# Nanobody variants against a WYL domain-containing protein

The target, a WYL domain-containing protein: MNVYEALAEMRRLSEEDRSFSFSFMSYNPTKGTSDGIVYVRRGVLRHRETKEHNKNADLIEGYTDLETGEPRRFYQPLLMTFNGQKLILV

The starting nanobody, numbered sequentially along its chain: QWQLVESGGGLVQAGGSLRLSCTASGFTLSTFHVGWYRQTAGNEREWVAFIFLDGGIIYADSVKGRFTISRDNAKNTVYLQMNSLKPEDTAVYYCAAIKREGGKFQAYWGQGTPVTVSS

Predicted structure:
Amino acid sequence: MNVYEALAEMRRLSEEDRSFSFSFMSYNPTKGTSDGIVYVRRGVLRHRETKEHNKNADLIEGYTDLETGEPRRFYQPLLMTFNGQKLILV
Amino acid sequence: QWQLVESGGGLVQAGGSLRLSCTASGFTLSTFHVGWYRQTAGNEREWVAFIFLDGGIIYADSVKGRFTISRDNAKNTVYLQMNSLKPEDTAVYYCAAIKREGGKFQAYWGQGTPVTVSS
């Protein structure tokens, strides 16, 4: 499964109120560093923000971590796994 | 016609250095995020380093501290400086220019440049 297919499936599940697991390499633009791999056991994507003026906004996905209730973000090319499947960028 | 071309690969002894280049022609690389990836025999491609449009940079844990990605927009080129090379770094190295428009993820790949690190 490639990253593009996984993102489409994550969007479809989120519209059905169905959660999924995934992992990604974090990047904190305020700190300019990565805090390593983040594992999300139950997440759903949030609606895409269209007013973001960040240069990286085209790659950002927003999600809610259902175990904490917290809104979070990840960068699409840094997505690593989806429901236990390793992903590739194609 | 657009192209991405990697260069700078070759044979090097362990502990040595190489500088890879990824040069675009037919389009402006500065409007893309750029990543370096590598593929060993029998395995899937793995990302190595990524440079965002805002200048943010990340590395895979296996190369952090040894590899440096940089961008030279005037030369329409992204580099990967590889230091302290190990036999495990032996792979075909690819660059990808990445943009998302209209809700679709676009990635353009180079043909790859092989790197062999001998012990």
């Amino acid at each position: 499964m490639n990253v593009y297919e996984a993102l489409a499936e994550m969007r479809r599940l989120s519209e059905e109120d169905r959660s999924f697991s995934f992992s990604f390499m974090s990047y904190n633009p305020t700190k300019g560093t990565s805090d390593g791999i983040v594992y999300v056991r139950r997440g759903v994507l949030r609606h895409r923000e269209t007013k973001e003026h960040n240069k990286n906004a085209d790659l950002i996905e927003g999600y809610t971590d259902l175990e904490t209730g917290e809104p979070r973000r990840f960068y699409q090319p840094l997505l690593m796994t989806f429901n236990g499947q390793k992903l590739i960028l194609v | 016609q657009w192209q991405l071309v990697e260069s700078g690969g070759g044979l090097v002894q362990a502990g040595g250095s190489l500088r890879l280049s990824c040069t675009a022609s037919g389009f402006t690389l500065s409007t893309f995020h750029v990543g370096w990836y590598r593929q060993t025999a029998g395995n899937e491609r793995e990302w190595v380093a990524f440079i965002f449009l805002d200048g943010g940079i990340i590395y895979a844990d296996s190369v952090k501290g040894r590899f440096t990605i940089s961008r030279d927009n005037a030369k329409n080129t992204v580099y990967l400086q590889m230091n302290s090379l190990k036999p495990e770094d032996t792979a075909v190295y690819y660059c990808a220019a990445i943009k998302r428009e209209g809700g679709k993820f676009q990635a353009y790949w180079g043909q790859g440049t092989p790197v062999t690190v001998s012990s």

Every structure and binding effect described here is computed rather than measured.

## What does F52L do in CDR2?

F52L is predicted to destabilize the complex relative to the starting design, our initial template. The binder's F52 rests against target Y27, N56, L59 and Y75, and a shorter, branched leucine may fill that space poorly. The mutant cannot be placed reliably, so its own contacts are unknown.

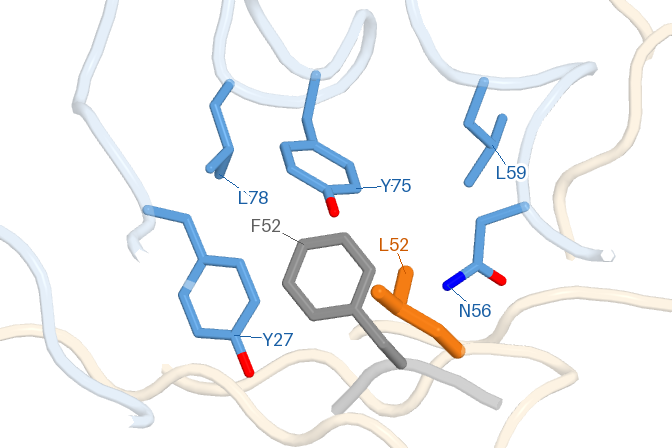
F52L, with the old side chain in gray, the new one in orange and target Y27, N56, L59 and Y75 in blue. The close-ups each come from a single predicted structure, whose polar contacts are dashed; the text goes by what most predictions agree on, which may be fewer bonds.

## How does I98Y fare in CDR3?

I98Y comes out behind in the prediction. The template's isoleucine sits against target P77, where tyrosine may be too bulky, though there is no dependable model of the mutant to confirm a clash.

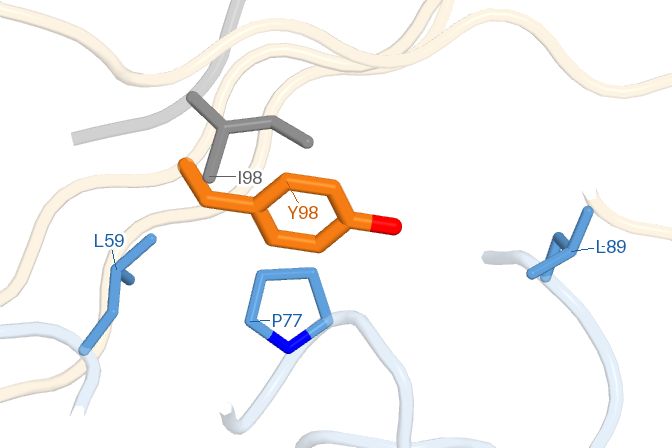
I98Y beside target L59, P77 and L89.

## Does F105I change the prediction?

F105I leaves predicted binding about the same, and the template stays. This CDR3 phenylalanine touches target Y4, L59, P77 and L89, whereas isoleucine leans on Q76. The ring therefore seems replaceable despite its broad reach.

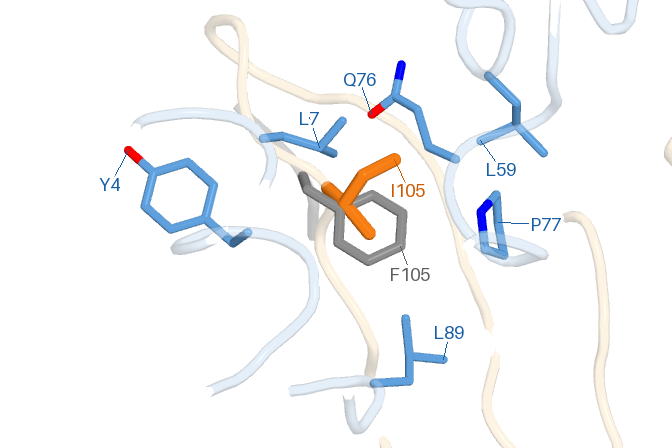
F105I among target Y4, L59, Q76, P77 and L89.

## What about methionine, with F52M?

F52M comes out roughly level in the prediction and is not adopted. Flexible methionine might follow the surface around target Y27 and Y75 better than leucine does, but this mutant's position on the target is uncertain.

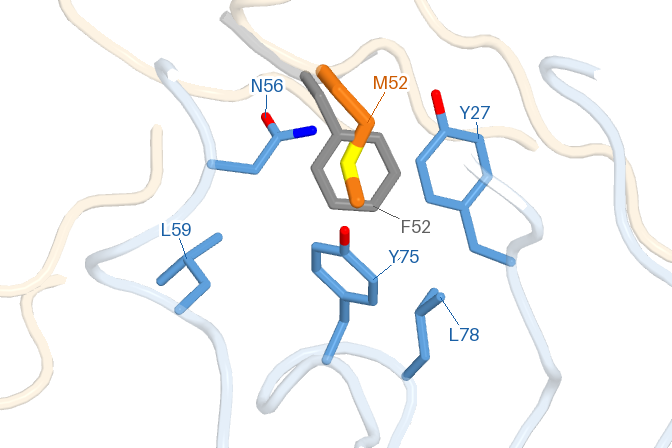
F52M with target Y27, N56, L59 and Y75.

## What happens with A107G in CDR3?

A107G is a predicted loss. The alanine has no persistent target contact and the mutant has no trustworthy placement, so contacts do not explain the result. Glycine may simply loosen the loop.

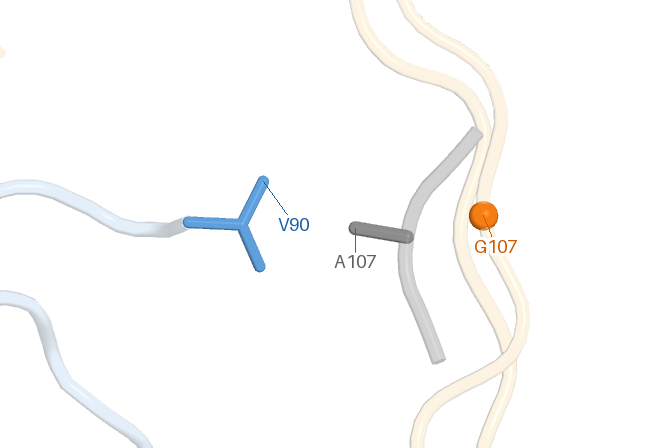
A107G near target V90.

## How do I58F+F105Y behave together?

The I58F+F105Y mutant is expected to be a weaker binder. In the template, CDR2's I58 lies against target Y27 and L78, while the binder's F105 occupies a largely nonpolar patch. The added ring or the added hydroxyl could fit poorly, but the bound arrangement is unresolved and neither change is tested alone.

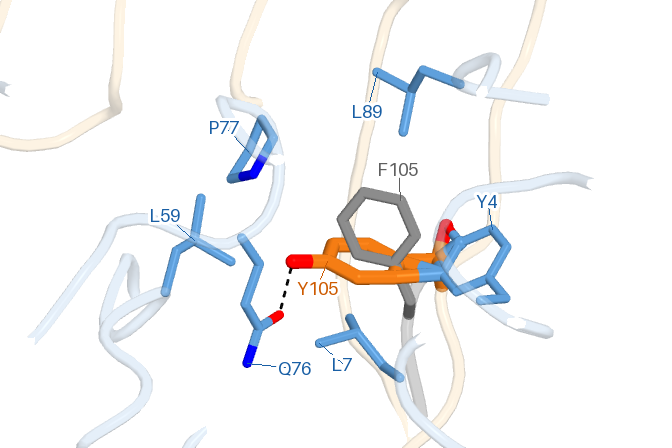
The F105Y change among target Y4, L59, P77 and L89.

## What does K104R do in CDR3?

K104R brings a large predicted gain and becomes the template. Lysine and arginine both lie against target Y4, so the contact partner alone does not explain the difference. Arginine keeps the positive charge but spreads it over a flat guanidinium group, which may sit more favorably against an aromatic ring.

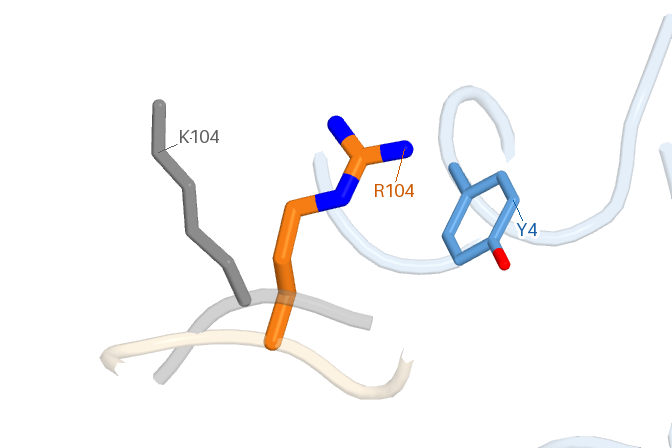
K104R beside target Y4.

## How does D54L fare in CDR2?

With D54L, predicted binding is far weaker than for the new template. The binder's D54 hydrogen-bonds to target Y27 and N56, and has a backbone hydrogen bond with N56. Leucine makes only packing contacts, with target K55 and N56.

Elsewhere, binder F50 leaves target L59, and backbone hydrogen bonds disappear between binder L53 and target N56 and between binder R100 and target D58. Aspartate appears to support a wider polar network.

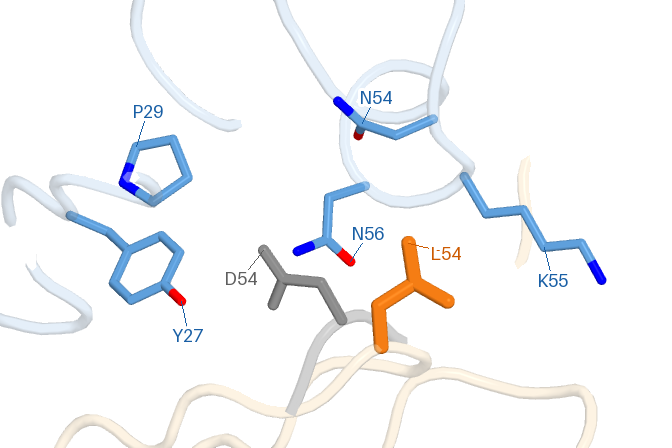
D54L with target Y27, P29, K55 and N56.

## And a small polar residue, with D54T?

D54T also falls far behind in the prediction. Threonine still touches and hydrogen-bonds to target N56, but loses the bond to Y27. The backbone bonds at binder L53 and R100 vanish again, as does the hydrogen bond from binder H33 to target D58. Polarity alone seems insufficient.

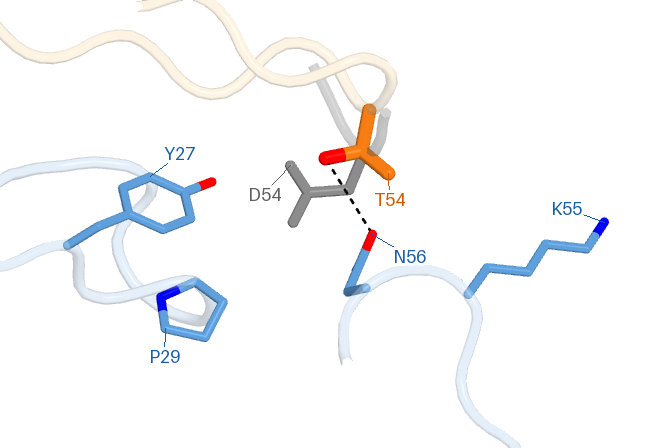
D54T near target Y27, K55 and N56.

## What if the acid becomes an amide, with D54N?

D54N is predicted to destabilize the complex greatly. Although nearly aspartate's shape, asparagine only grazes target Y27 and P29, and the backbone bonds at binder L53 and R100 are lost. Together, the mutants at this position suggest that the network depends on aspartate's charged, hydrogen-bond-accepting carboxylate.

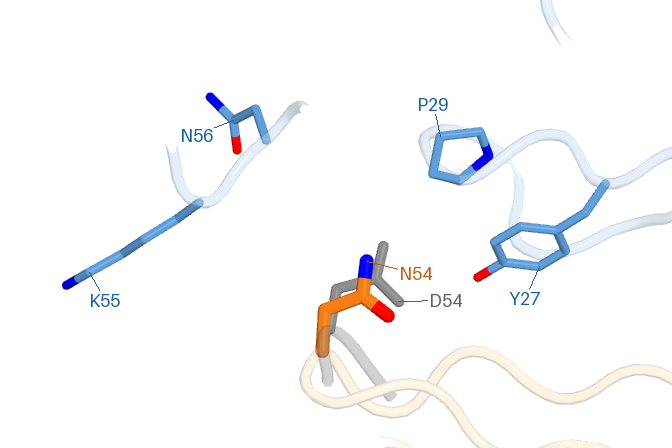
D54N alongside target Y27, P29 and N56.

## What comes of F52L+G103S?

F52L+G103S produces a large predicted loss. The template's F52 contacts target Y27, N56 and Y75, while G103 in CDR3 just brushes target R48. No convincing complex emerges for the mutant. F52L was unfavorable on the earlier template, but serine's share here cannot be separated out.

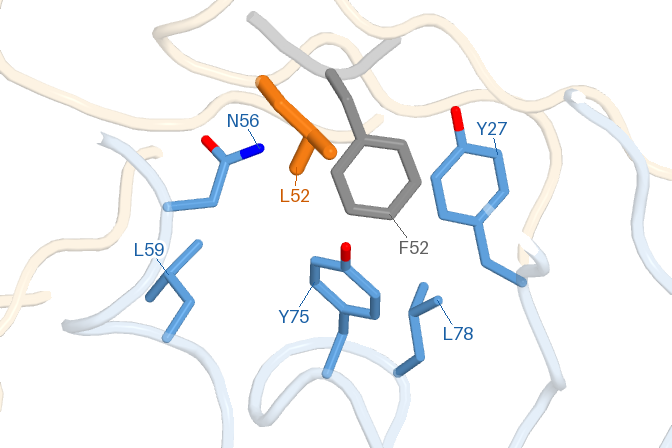
The F52L change with target Y27, N56 and Y75.

## How does F50I affect the complex?

Predicted binding is weaker with F50I. This CDR2 ring covers target L59 and P77, whereas isoleucine makes only a glancing contact with L78. The binder's F52 also loses target Y75, suggesting that F50 both fills hydrophobic space and helps position the nearby ring.

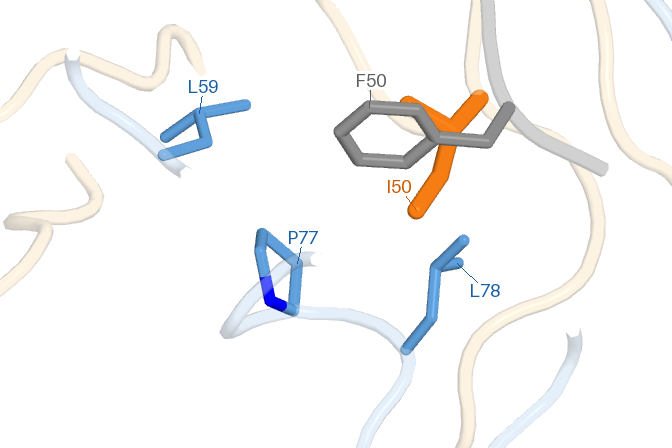
F50I beside target L59, P77 and L78.

## What does I57A do in CDR2?

I57A is predicted to stabilize the complex and joins K104R in the template. Isoleucine only skims target Y27, G32 and T33, while alanine forms a backbone-to-backbone hydrogen bond with G32. Binder F52 also gains packing against target L78, and binder D54 against target Y27. Trimming a little-used side chain plausibly lets the loop settle closer.

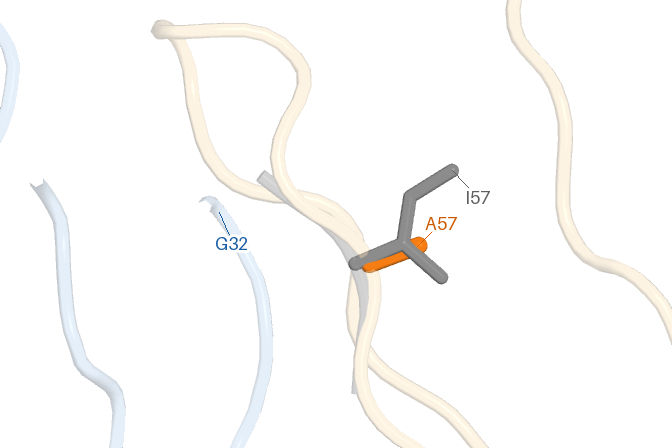
I57A next to target G32.

## What about G56L, one position over?

G56L is expected to make a far weaker binder. The glycine lightly touches target Y27 and G32, and the mutant cannot be positioned with confidence. There may be no room for leucine, or the loop may need a backbone shape that favors glycine.

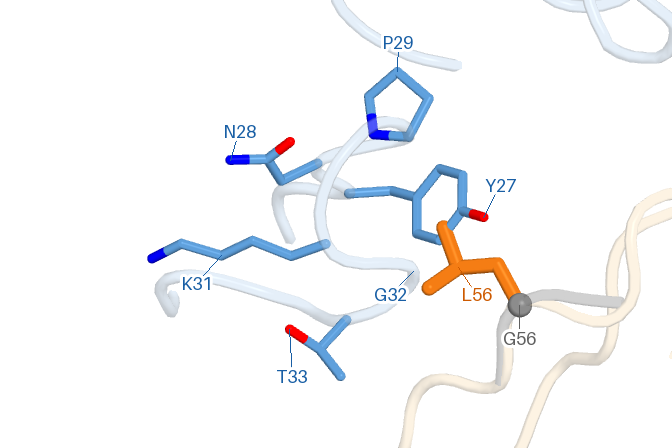
G56L laid onto the template's pose, with target Y27, P29, G32 and T33.

## How does F52V+R100E fare?

F52V+R100E comes out far behind in the prediction. In the template, CDR3's R100 lies against target R48 and D58, hydrogen-bonds to the backbone of D58 and I60, and forms a salt bridge with E61.

Glutamate would remove the like-charge pairing with target R48, but bring a negative charge near acidic D58 and E61. Meanwhile, valine replaces the ring that meets target Y27, N56, Y75 and L78. Either change could be responsible, and the mutant's contacts are unresolved.

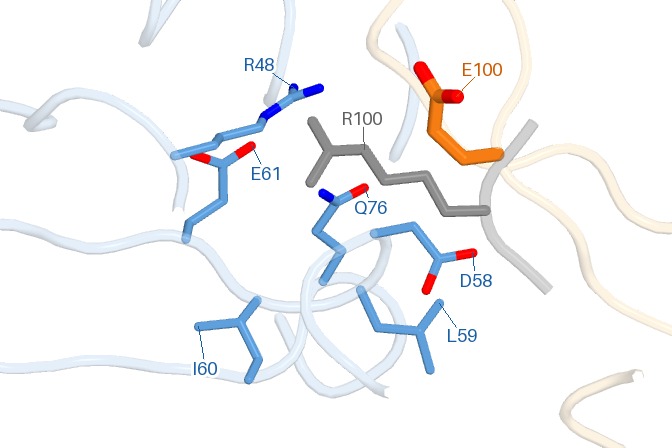
The R100E change among target R48, D58, I60 and E61.

## What do K99R+F105V do in CDR3?

K99R+F105V comes out ahead in the prediction, and both changes enter the template. Binder position 99 hardly reaches target D58 with either side chain. At binder position 105, valine keeps the backbone hydrogen bond to target Y4 and the packing against Q76, and adds L59. It gives up packing against target V3, Y4, L7 and P77, along with the backbone bond to Q76.

Binder I98 and A107 now both reach target L89. The smaller valine may let the loop reseat, although neither change can take the credit alone.

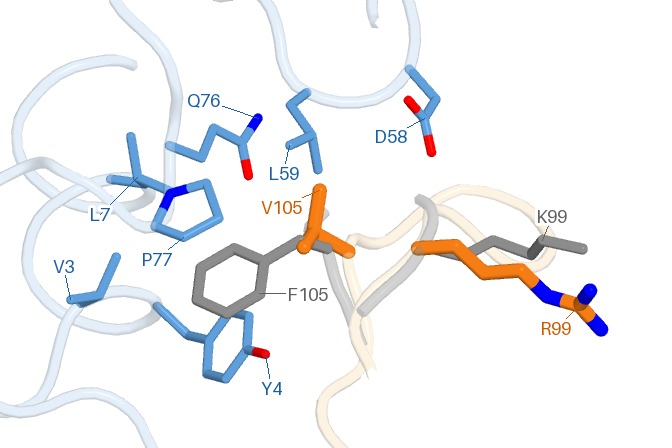
K99R+F105V with target Y4, D58, L59 and Q76.

## How does F52L behave on this template?

Here F52L is a large predicted loss, and phenylalanine stays. Its ring now spans target Y27, N56, L59, Y75 and L78, while the leucine mutant again lacks a reliable placement. The intervening changes do not appear to make leucine a better fit.

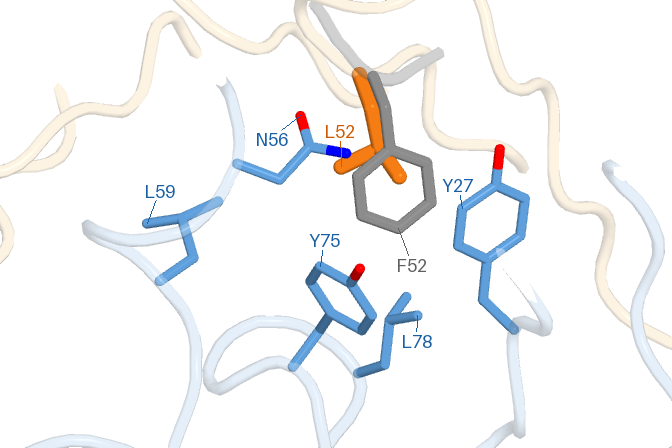
F52L surrounded by target Y27, N56, L59, Y75 and L78.

## The design with I57A+K99R+K104R+F105V

The best design in the series carries I57A+K99R+K104R+F105V. Its predicted binding is far stronger than the starting nanobody's, and its interface is modelled with confidence.

Its sequence: QWQLVESGGGLVQAGGSLRLSCTASGFTLSTFHVGWYRQTAGNEREWVAFIFLDGGAIYADSVKGRFTISRDNAKNTVYLQMNSLKPEDTAVYYCAAIRREGGRVQAYWGQGTPVTVSS

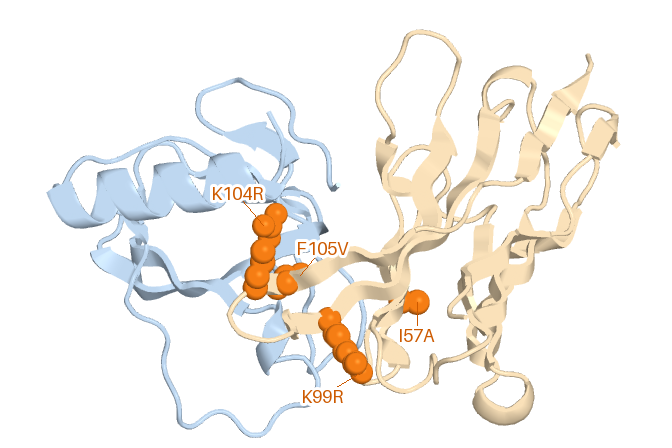
The whole final complex, with the target in pale blue, the binder in pale orange and the side chains that differ from the start as orange spheres.

## What does this target want from a binder?

In CDR2, the predictions favor phenylalanines at 50 and 52, against the surface formed by target Y27, L59, Y75, P77 and L78. Methionine at 52 is tolerated in the starting design, though its fit is uncertain. Beside these rings, they favor aspartate at 54 to hydrogen-bond with target Y27 and N56, glycine at 56 and a small alanine at 57.

In CDR3, the clearest preference is for arginine over lysine at 104, against target Y4. The best design also keeps I98 against target P77 and L89, and R100 bonded to the backbone of target D58. Binder position 105 needs no ring: isoleucine is neutral, and valine is favored in combination with R99.

Other modelled contacts come from binder H33 at target N56, D58 and L59, and from framework residues Y37, E44, W47 and W109 across target M25, L78 and I88 to V90. These positions are never varied, so their preferences remain open.

The predictions argue against branched aliphatic replacements at binder positions 50 and 52, removing the carboxylate at 54, adding bulk at 56 or 98, and glycine at 107. Charge reversal at 100, phenylalanine at 58, serine at 103 and tyrosine at 105 also merit caution, though each appears only in a double mutant.